# An antibody Fv against a bacterial zinc transporter

Zinc transporter target sequence: MHEHHDHGPCGSDNQCQGCSNHQEKMSFDEKLGMLLNHWIDHNDSHQTDYKKWAAQAKEEGLTDVVAKILEAMQLFQEGNQRLRQAQQIMVMDQE

Starting Fv sequences: VH: DVQLQQSGAELVRPGASVKLSCKASGYDFTSHTMHWVKQTPVHGLEWIGAILPSSNKTAYSQKFKGKATKTADKSSSTAYMELRSLTSEDSAVYYCTIGGSGSLAFDYWGQGTLVTVSS VL: DIVMTQSPKSMSMSVGERVTLSCKASENVKNMVSWYQQKPEQSPKLLIYGASRRATGVPDRFTGSGSATDFTLTLSSVQAEDLADYYCGQNLTIHRTFGAGTKLELK

The site comprised a helical stretch from Gln74 to Val91, nearby Asn37, Asp41 and Asp44, and a tail from Met92 to Glu95. It was largely polar, with a hydrophobic patch at Ile89, Val91 and Met92. Antibody residues carry the prefix H: (heavy) or L: (light) and are numbered sequentially along each chain; target residues have no prefix. All structures and binding effects were computed, not measured, and may be mistaken.

## The helix end and tail

The starting Fv served as the first working design. The replacement L:I94V, in CDR-L3, left computed binding about the same. Valine lay against Gln88, Val91 and Met92 as isoleucine had, so the extra methyl group appeared dispensable.

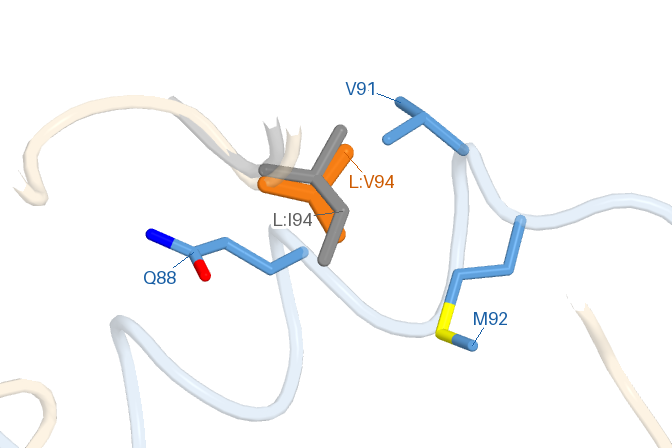
L:I94V beside Gln88, Val91 and Met92, with the old side chain gray, the new one orange and target residues blue. The close-ups each come from a single predicted structure, whose polar contacts are dashed; the discussion ignores those that don't recur across predictions.

H:L104T, in CDR-H3, was computed to be neutral. Threonine kept leucine's packing against Arg84 and Gln85 and added hydrogen bonds to Gln81, which perhaps only repaid the cost of displacing water.

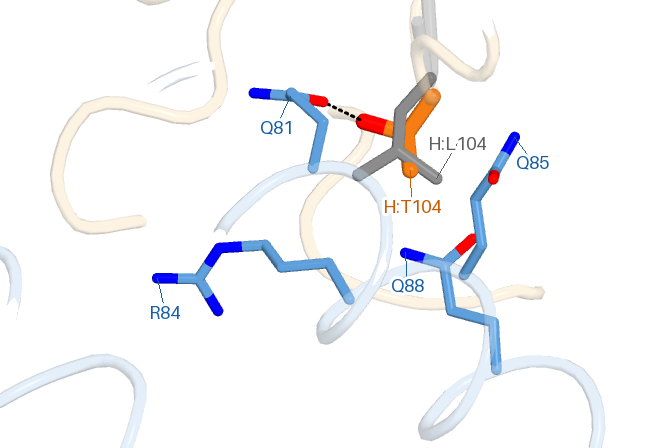
H:L104T with Gln81, Arg84, Gln85 and Gln88.

H:S55D + L:N91G was predicted to impair binding severely. The original residues had made backbone hydrogen bonds to Gln94 and Gln88, respectively. The candidate could not be placed reliably, so no new contacts explained the loss, although glycine may have loosened CDR-L3.

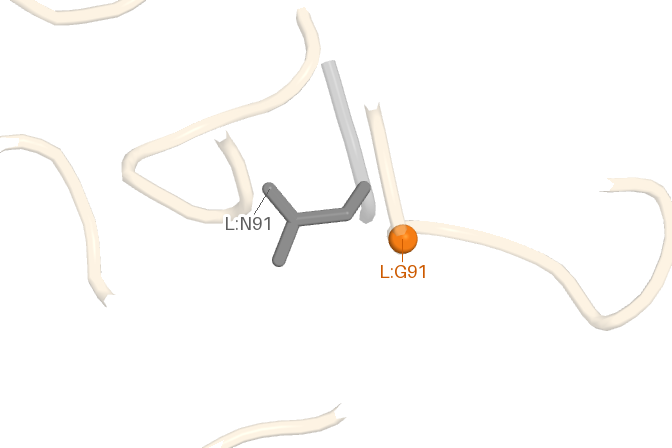
L:N91G, with no target residue near enough to draw.

With H:S55D + H:N56F, in CDR-H2, computed binding hardly moved. Aspartate preserved the backbone bond to Gln94, and phenylalanine, like asparagine, only grazed the tail. This tolerance of aspartate cast suspicion on L:N91G in the preceding candidate.

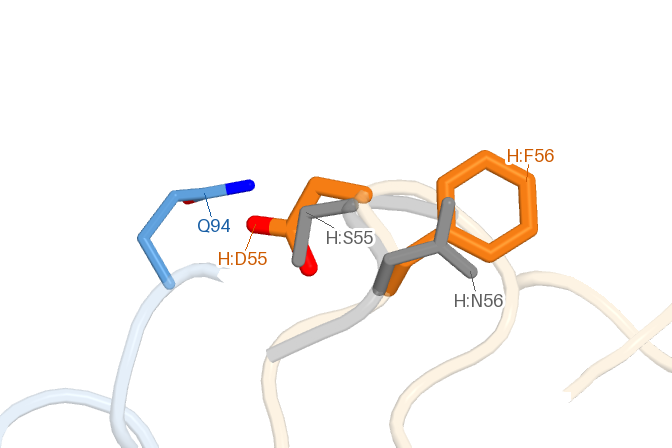
H:S55D + H:N56F near Gln94.

H:T58S + H:G102H was about as likely to bind as the working design, by the model. Serine retained threonine's hydroxyl group, its hydrogen bond to Glu95 and its backbone pairing with Asp93. Histidine gave up glycine's backbone bond to Gln85 and merely brushed Gln81 and Arg82. No replacement had yet been kept.

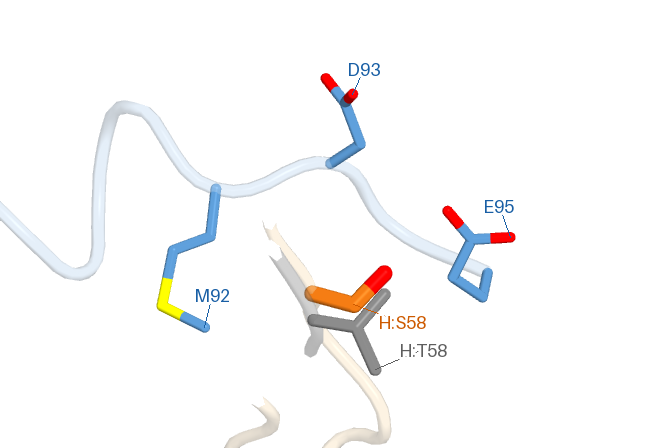
H:T58S alongside Met92, Asp93 and Glu95.

## Around Arg84 and Met92

L:M32E, in CDR-L1, was predicted to improve binding and entered the working design. Methionine had simply rested against Arg84; glutamate kept that contact while adding a salt bridge to it and a hydrogen bond to Gln81. The negative charge probably suited a spot where L:Lys30 lay close to the similarly charged Arg84. The gain came despite CDR-H2 losing contacts with Ile89 and Gln94.

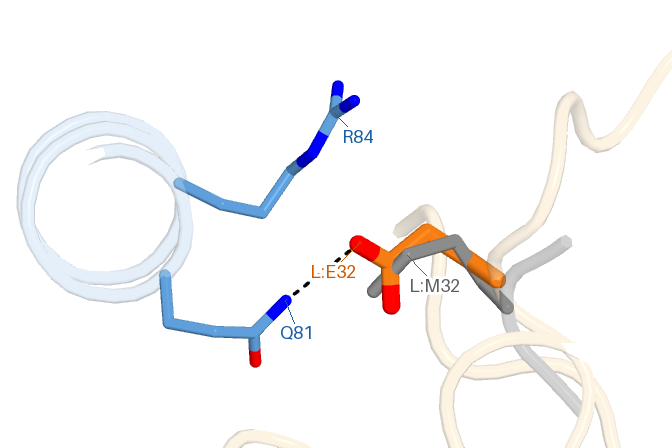
L:M32E with Gln81 and Arg84.

Computed binding went down with H:T58P + L:R96K, which was set aside. Lysine maintained arginine's hydrogen bond to Gln88, but proline lost all of threonine's bonds to Asp93. Proline lacks a backbone amide hydrogen and restricts chain shape, making it the likelier cause, though neither replacement was tested alone.

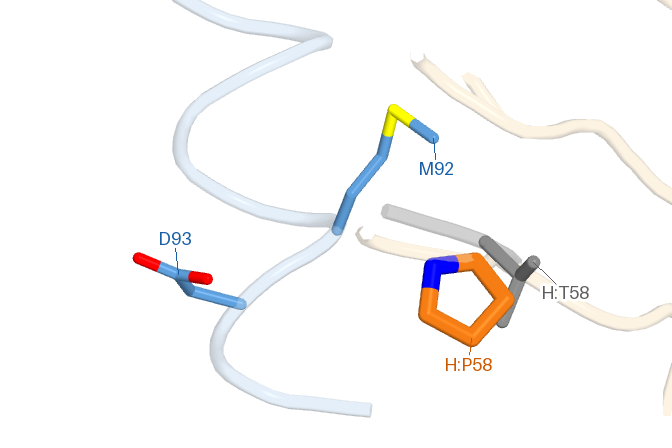
H:T58P next to Met92 and Asp93.

H:T33I + H:G102K was computed to be favorable, and both replacements were carried forward. In CDR-H1, threonine had scarcely reached Ile89 and Met92, whereas isoleucine packed against both. In CDR-H3, lysine exchanged glycine's backbone bond to Gln85 for contact with Glu78. Hydrophobic burial, charge complementarity or both could have supplied the gain.

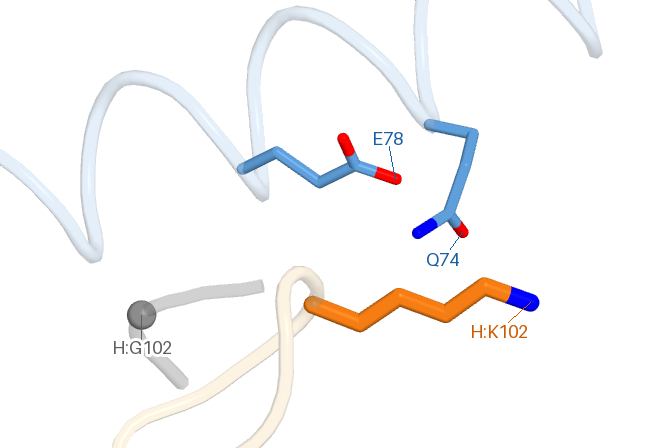
H:G102K near Gln74 and Glu78, with the old binder superimposed on the new pose.

## The polar helix face and neighboring hydrophobic patch

H:N56G + H:L104T made little difference to computed binding and was not retained. H:Gly56 stayed at the fringe of the tail, while threonine reproduced leucine's backbone bond to Gln81 and its packing against Arg84 and Gln85.

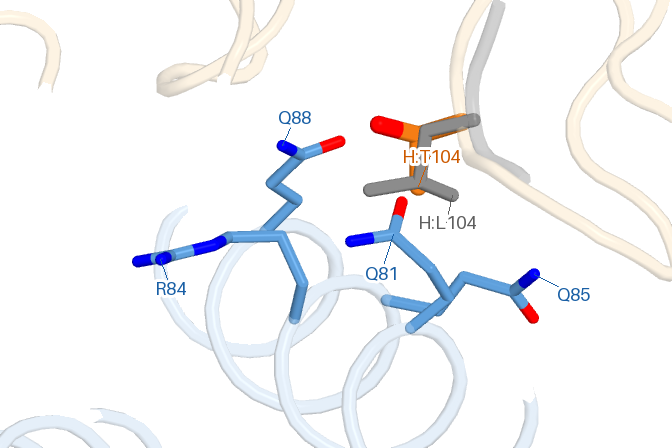
H:L104T among Gln81, Arg84, Gln85 and Gln88.

For H:I51L + H:L104N, the prediction was essentially unchanged. H:Leu51, like isoleucine, only skimmed Met92. Asparagine added hydrogen bonds to Gln81 and Gln85 but stopped packing against Arg84, apparently an even trade, and the pair was dropped.

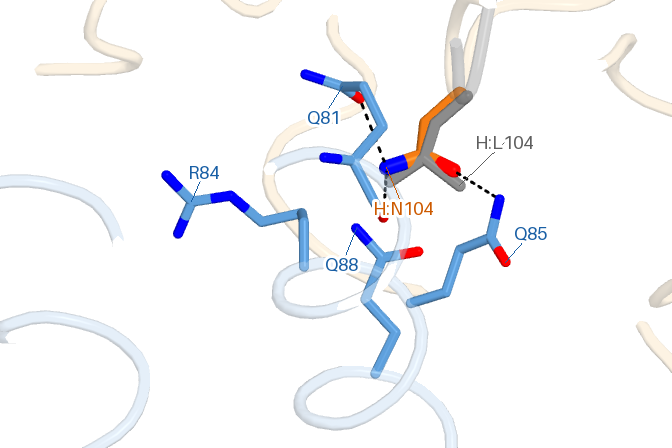
H:L104N facing Gln81, Arg84, Gln85 and Gln88.

H:S101N was computed to be neutral and was not adopted. Both residues bonded to Arg82 through the backbone, which plausibly made this CDR-H3 side chain less important.

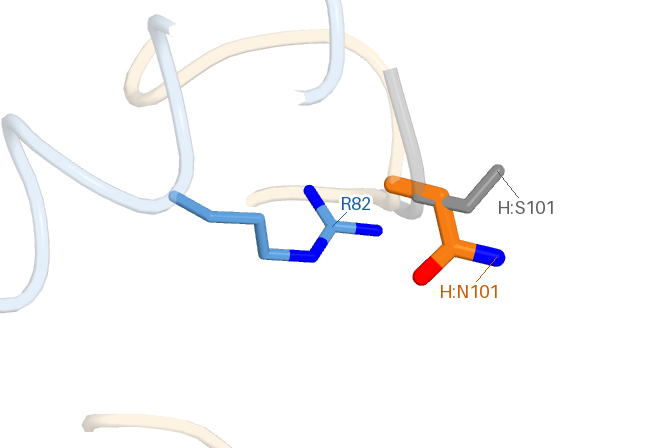
H:S101N beside Arg82.

The candidate H:I33V + H:K57W was far less likely to bind, by the model. Isoleucine had covered Ile89 and Met92, and lysine had lain against Met92 and Asp93. No dependable structure emerged to show what replaced those contacts. Valine may have underfilled the patch, or tryptophan may have crowded the tail.

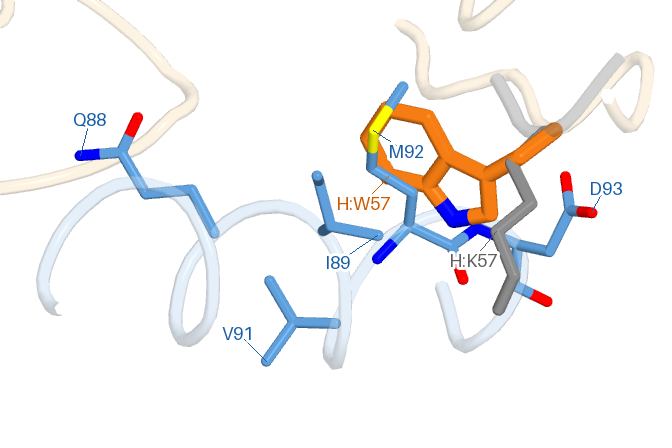
H:K57W overlaid on the earlier design's pose, with Gln88, Ile89, Val91, Met92 and Asp93.

Computed binding went up with H:G99A + H:L104T, and both joined the working design. Alanine just reached Gln81, where glycine had made no stable contact. Threonine kept only the packing against Arg84. Nearby, H:Gly100 and H:Ser103 gained backbone bonds to Gln81 and H:Ser101 settled against Glu78, while L:Glu32 lost its bond to Gln81.

This pattern suggested a rearranged CDR-H3. Because H:L104T had been neutral earlier, alanine may have restrained the loop, alone or together with threonine, but it was never tested separately.

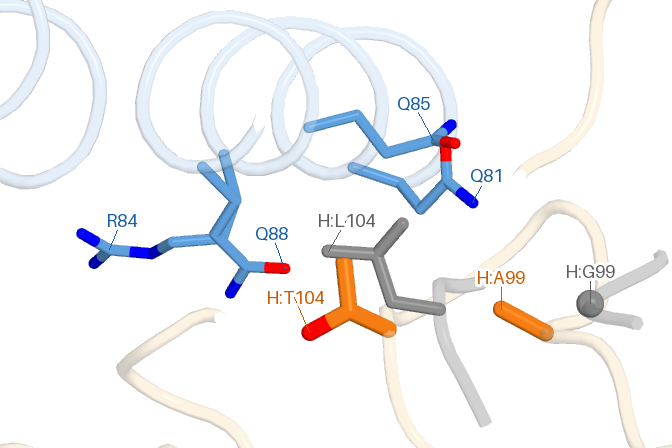
H:G99A + H:L104T with Gln81, Arg84, Gln85 and Gln88.

## The CDR-H3 tip and CDR-H2

H:S103Y was predicted to impair binding. The backbone bond at this position moved from Gln81 to Gln85. H:Gly100 and H:Lys102 lost their backbone bonds to Gln81 and Gln77, respectively, although H:Thr104 gained bonds to Gln81. The bulky ring seemed to shift the loop along the helix.

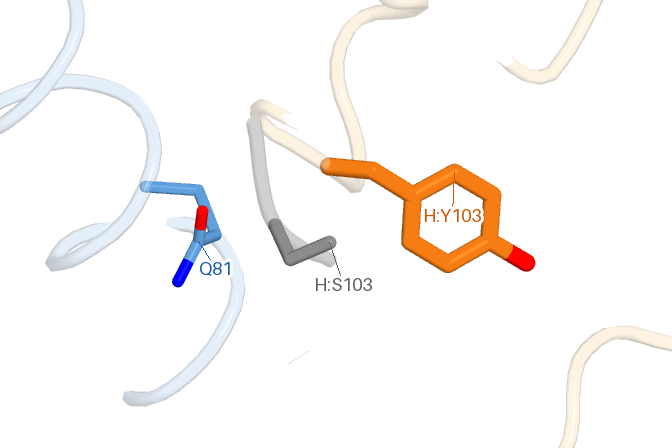
H:S103Y near Gln81.

H:K57R left computed binding level and was not kept. Arginine remained against Met92, added a hydrogen bond to its backbone and leaned on Asp93 instead of Gln94. Either long, positive side chain appeared acceptable here.

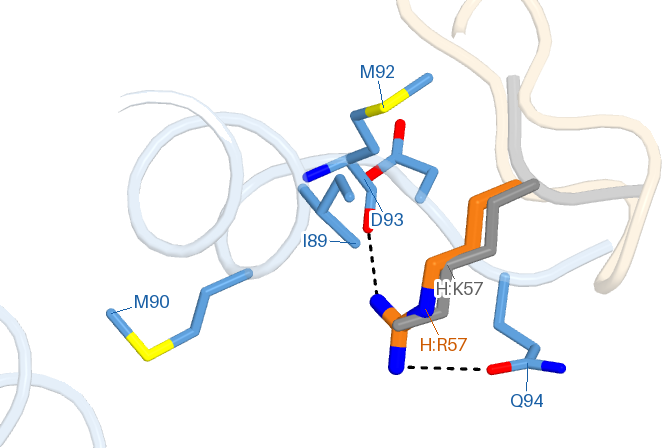
H:K57R with Ile89, Met90, Met92, Asp93 and Gln94.

H:S101N, tried in the altered loop, was predicted neither to improve nor to impair binding. Asparagine preserved the packing against Glu78 and the backbone bond to Arg82, while trading a hydrogen bond to Glu78 for another to Arg82. Serine stayed in the working design.

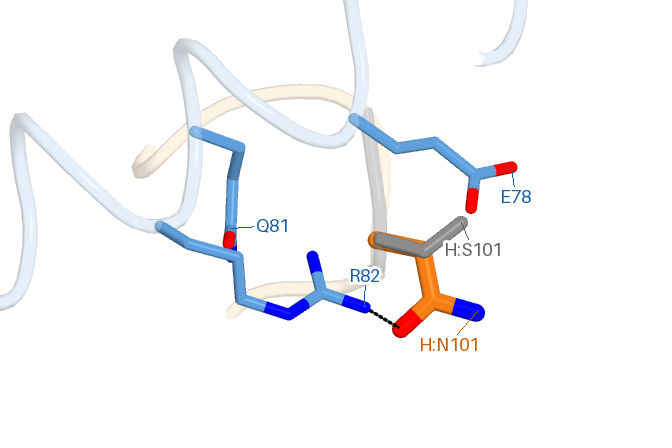
H:S101N among Glu78, Gln81 and Arg82.

H:K57L was computed to be unfavorable. Leucine touched Met92 and Gln94 just as lysine had, so local packing did not explain the decline. Removing a positive charge near Asp93 and Glu95 may have mattered, consistent with the tolerance of arginine. Farther away, H:Lys102 lost its backbone bond to Gln77.

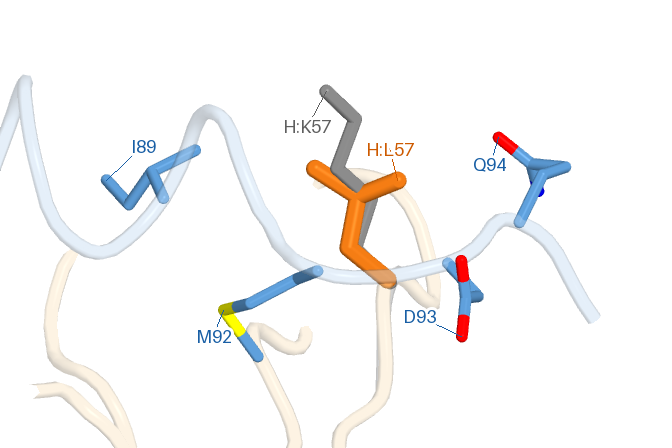
H:K57L beside Ile89, Met92, Asp93 and Gln94.

With H:N56G + H:S103Y, computed binding went down. H:Gly56 remained peripheral, while tyrosine lost serine's backbone bond to Gln81 and made only glancing contacts. Packing between H:Ser101 and Glu78, and between L:Glu32 and Arg84, also disappeared. Tyrosine was the probable cause, having been unfavorable alone.

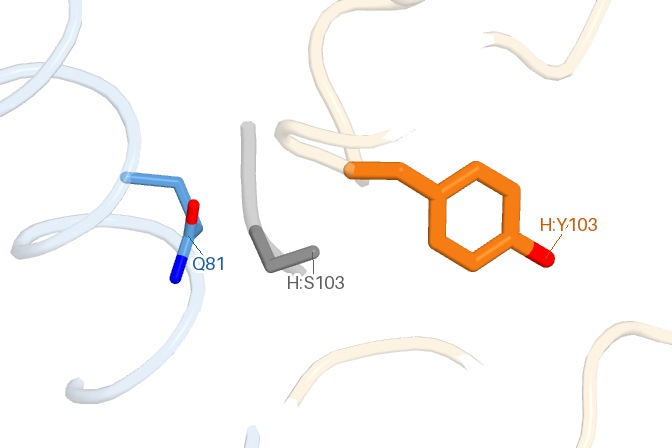
H:S103Y shown with Gln81.

## The whole interface

The best design carried H:T33I + H:G99A + H:G102K + H:L104T + L:M32E. By the model, it was far more likely to bind than the starting Fv, and its interface was predicted with moderate confidence.

Final Fv sequences: VH: DVQLQQSGAELVRPGASVKLSCKASGYDFTSHIMHWVKQTPVHGLEWIGAILPSSNKTAYSQKFKGKATKTADKSSSTAYMELRSLTSEDSAVYYCTIAGSKSTAFDYWGQGTLVTVSS VL: DIVMTQSPKSMSMSVGERVTLSCKASENVKNEVSWYQQKPEQSPKLLIYGASRRATGVPDRFTGSGSATDFTLTLSSVQAEDLADYYCGQNLTIHRTFGAGTKLELK

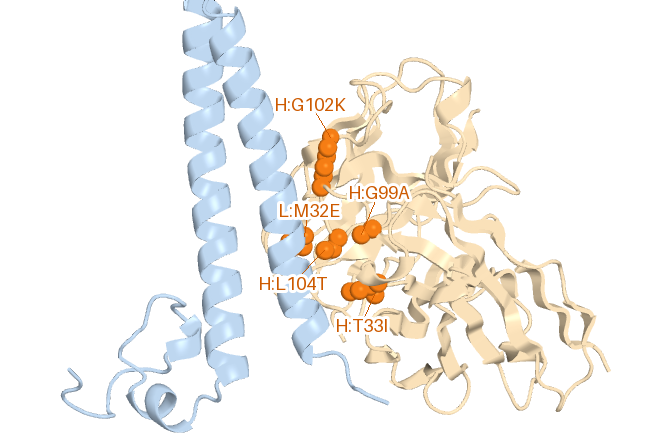
The final complex, with the target pale blue, the binder pale orange and side chains that differ from the start as orange spheres.

The predictions favored an acidic side chain at L:32 opposite Arg84, the only gain traced to a single replacement. As pairs, they favored hydrophobic H:Ile33 against Ile89 and Met92 with H:Lys102 near Gln74 and Glu78, and compact H:Ala99 with H:Thr104 in a loop whose backbone engaged Gln81. H:57 suited a long, positive side chain and H:103 a small serine, while H:56, H:101, H:104 and L:94 tolerated some variation.

The modelled interface also rested on the salt bridge from L:Lys30 to Asp41, the backbone pairing of H:Thr58 with Asp93, and bonds from L:Asn91, L:Leu92 and L:Arg96 to Gln88. The predictions argued against tyrosine at H:103 and leucine at H:57. Less certainly, since each came with a second replacement, they discouraged proline at H:58, glycine at L:91, and tryptophan at H:57 alongside valine at H:33.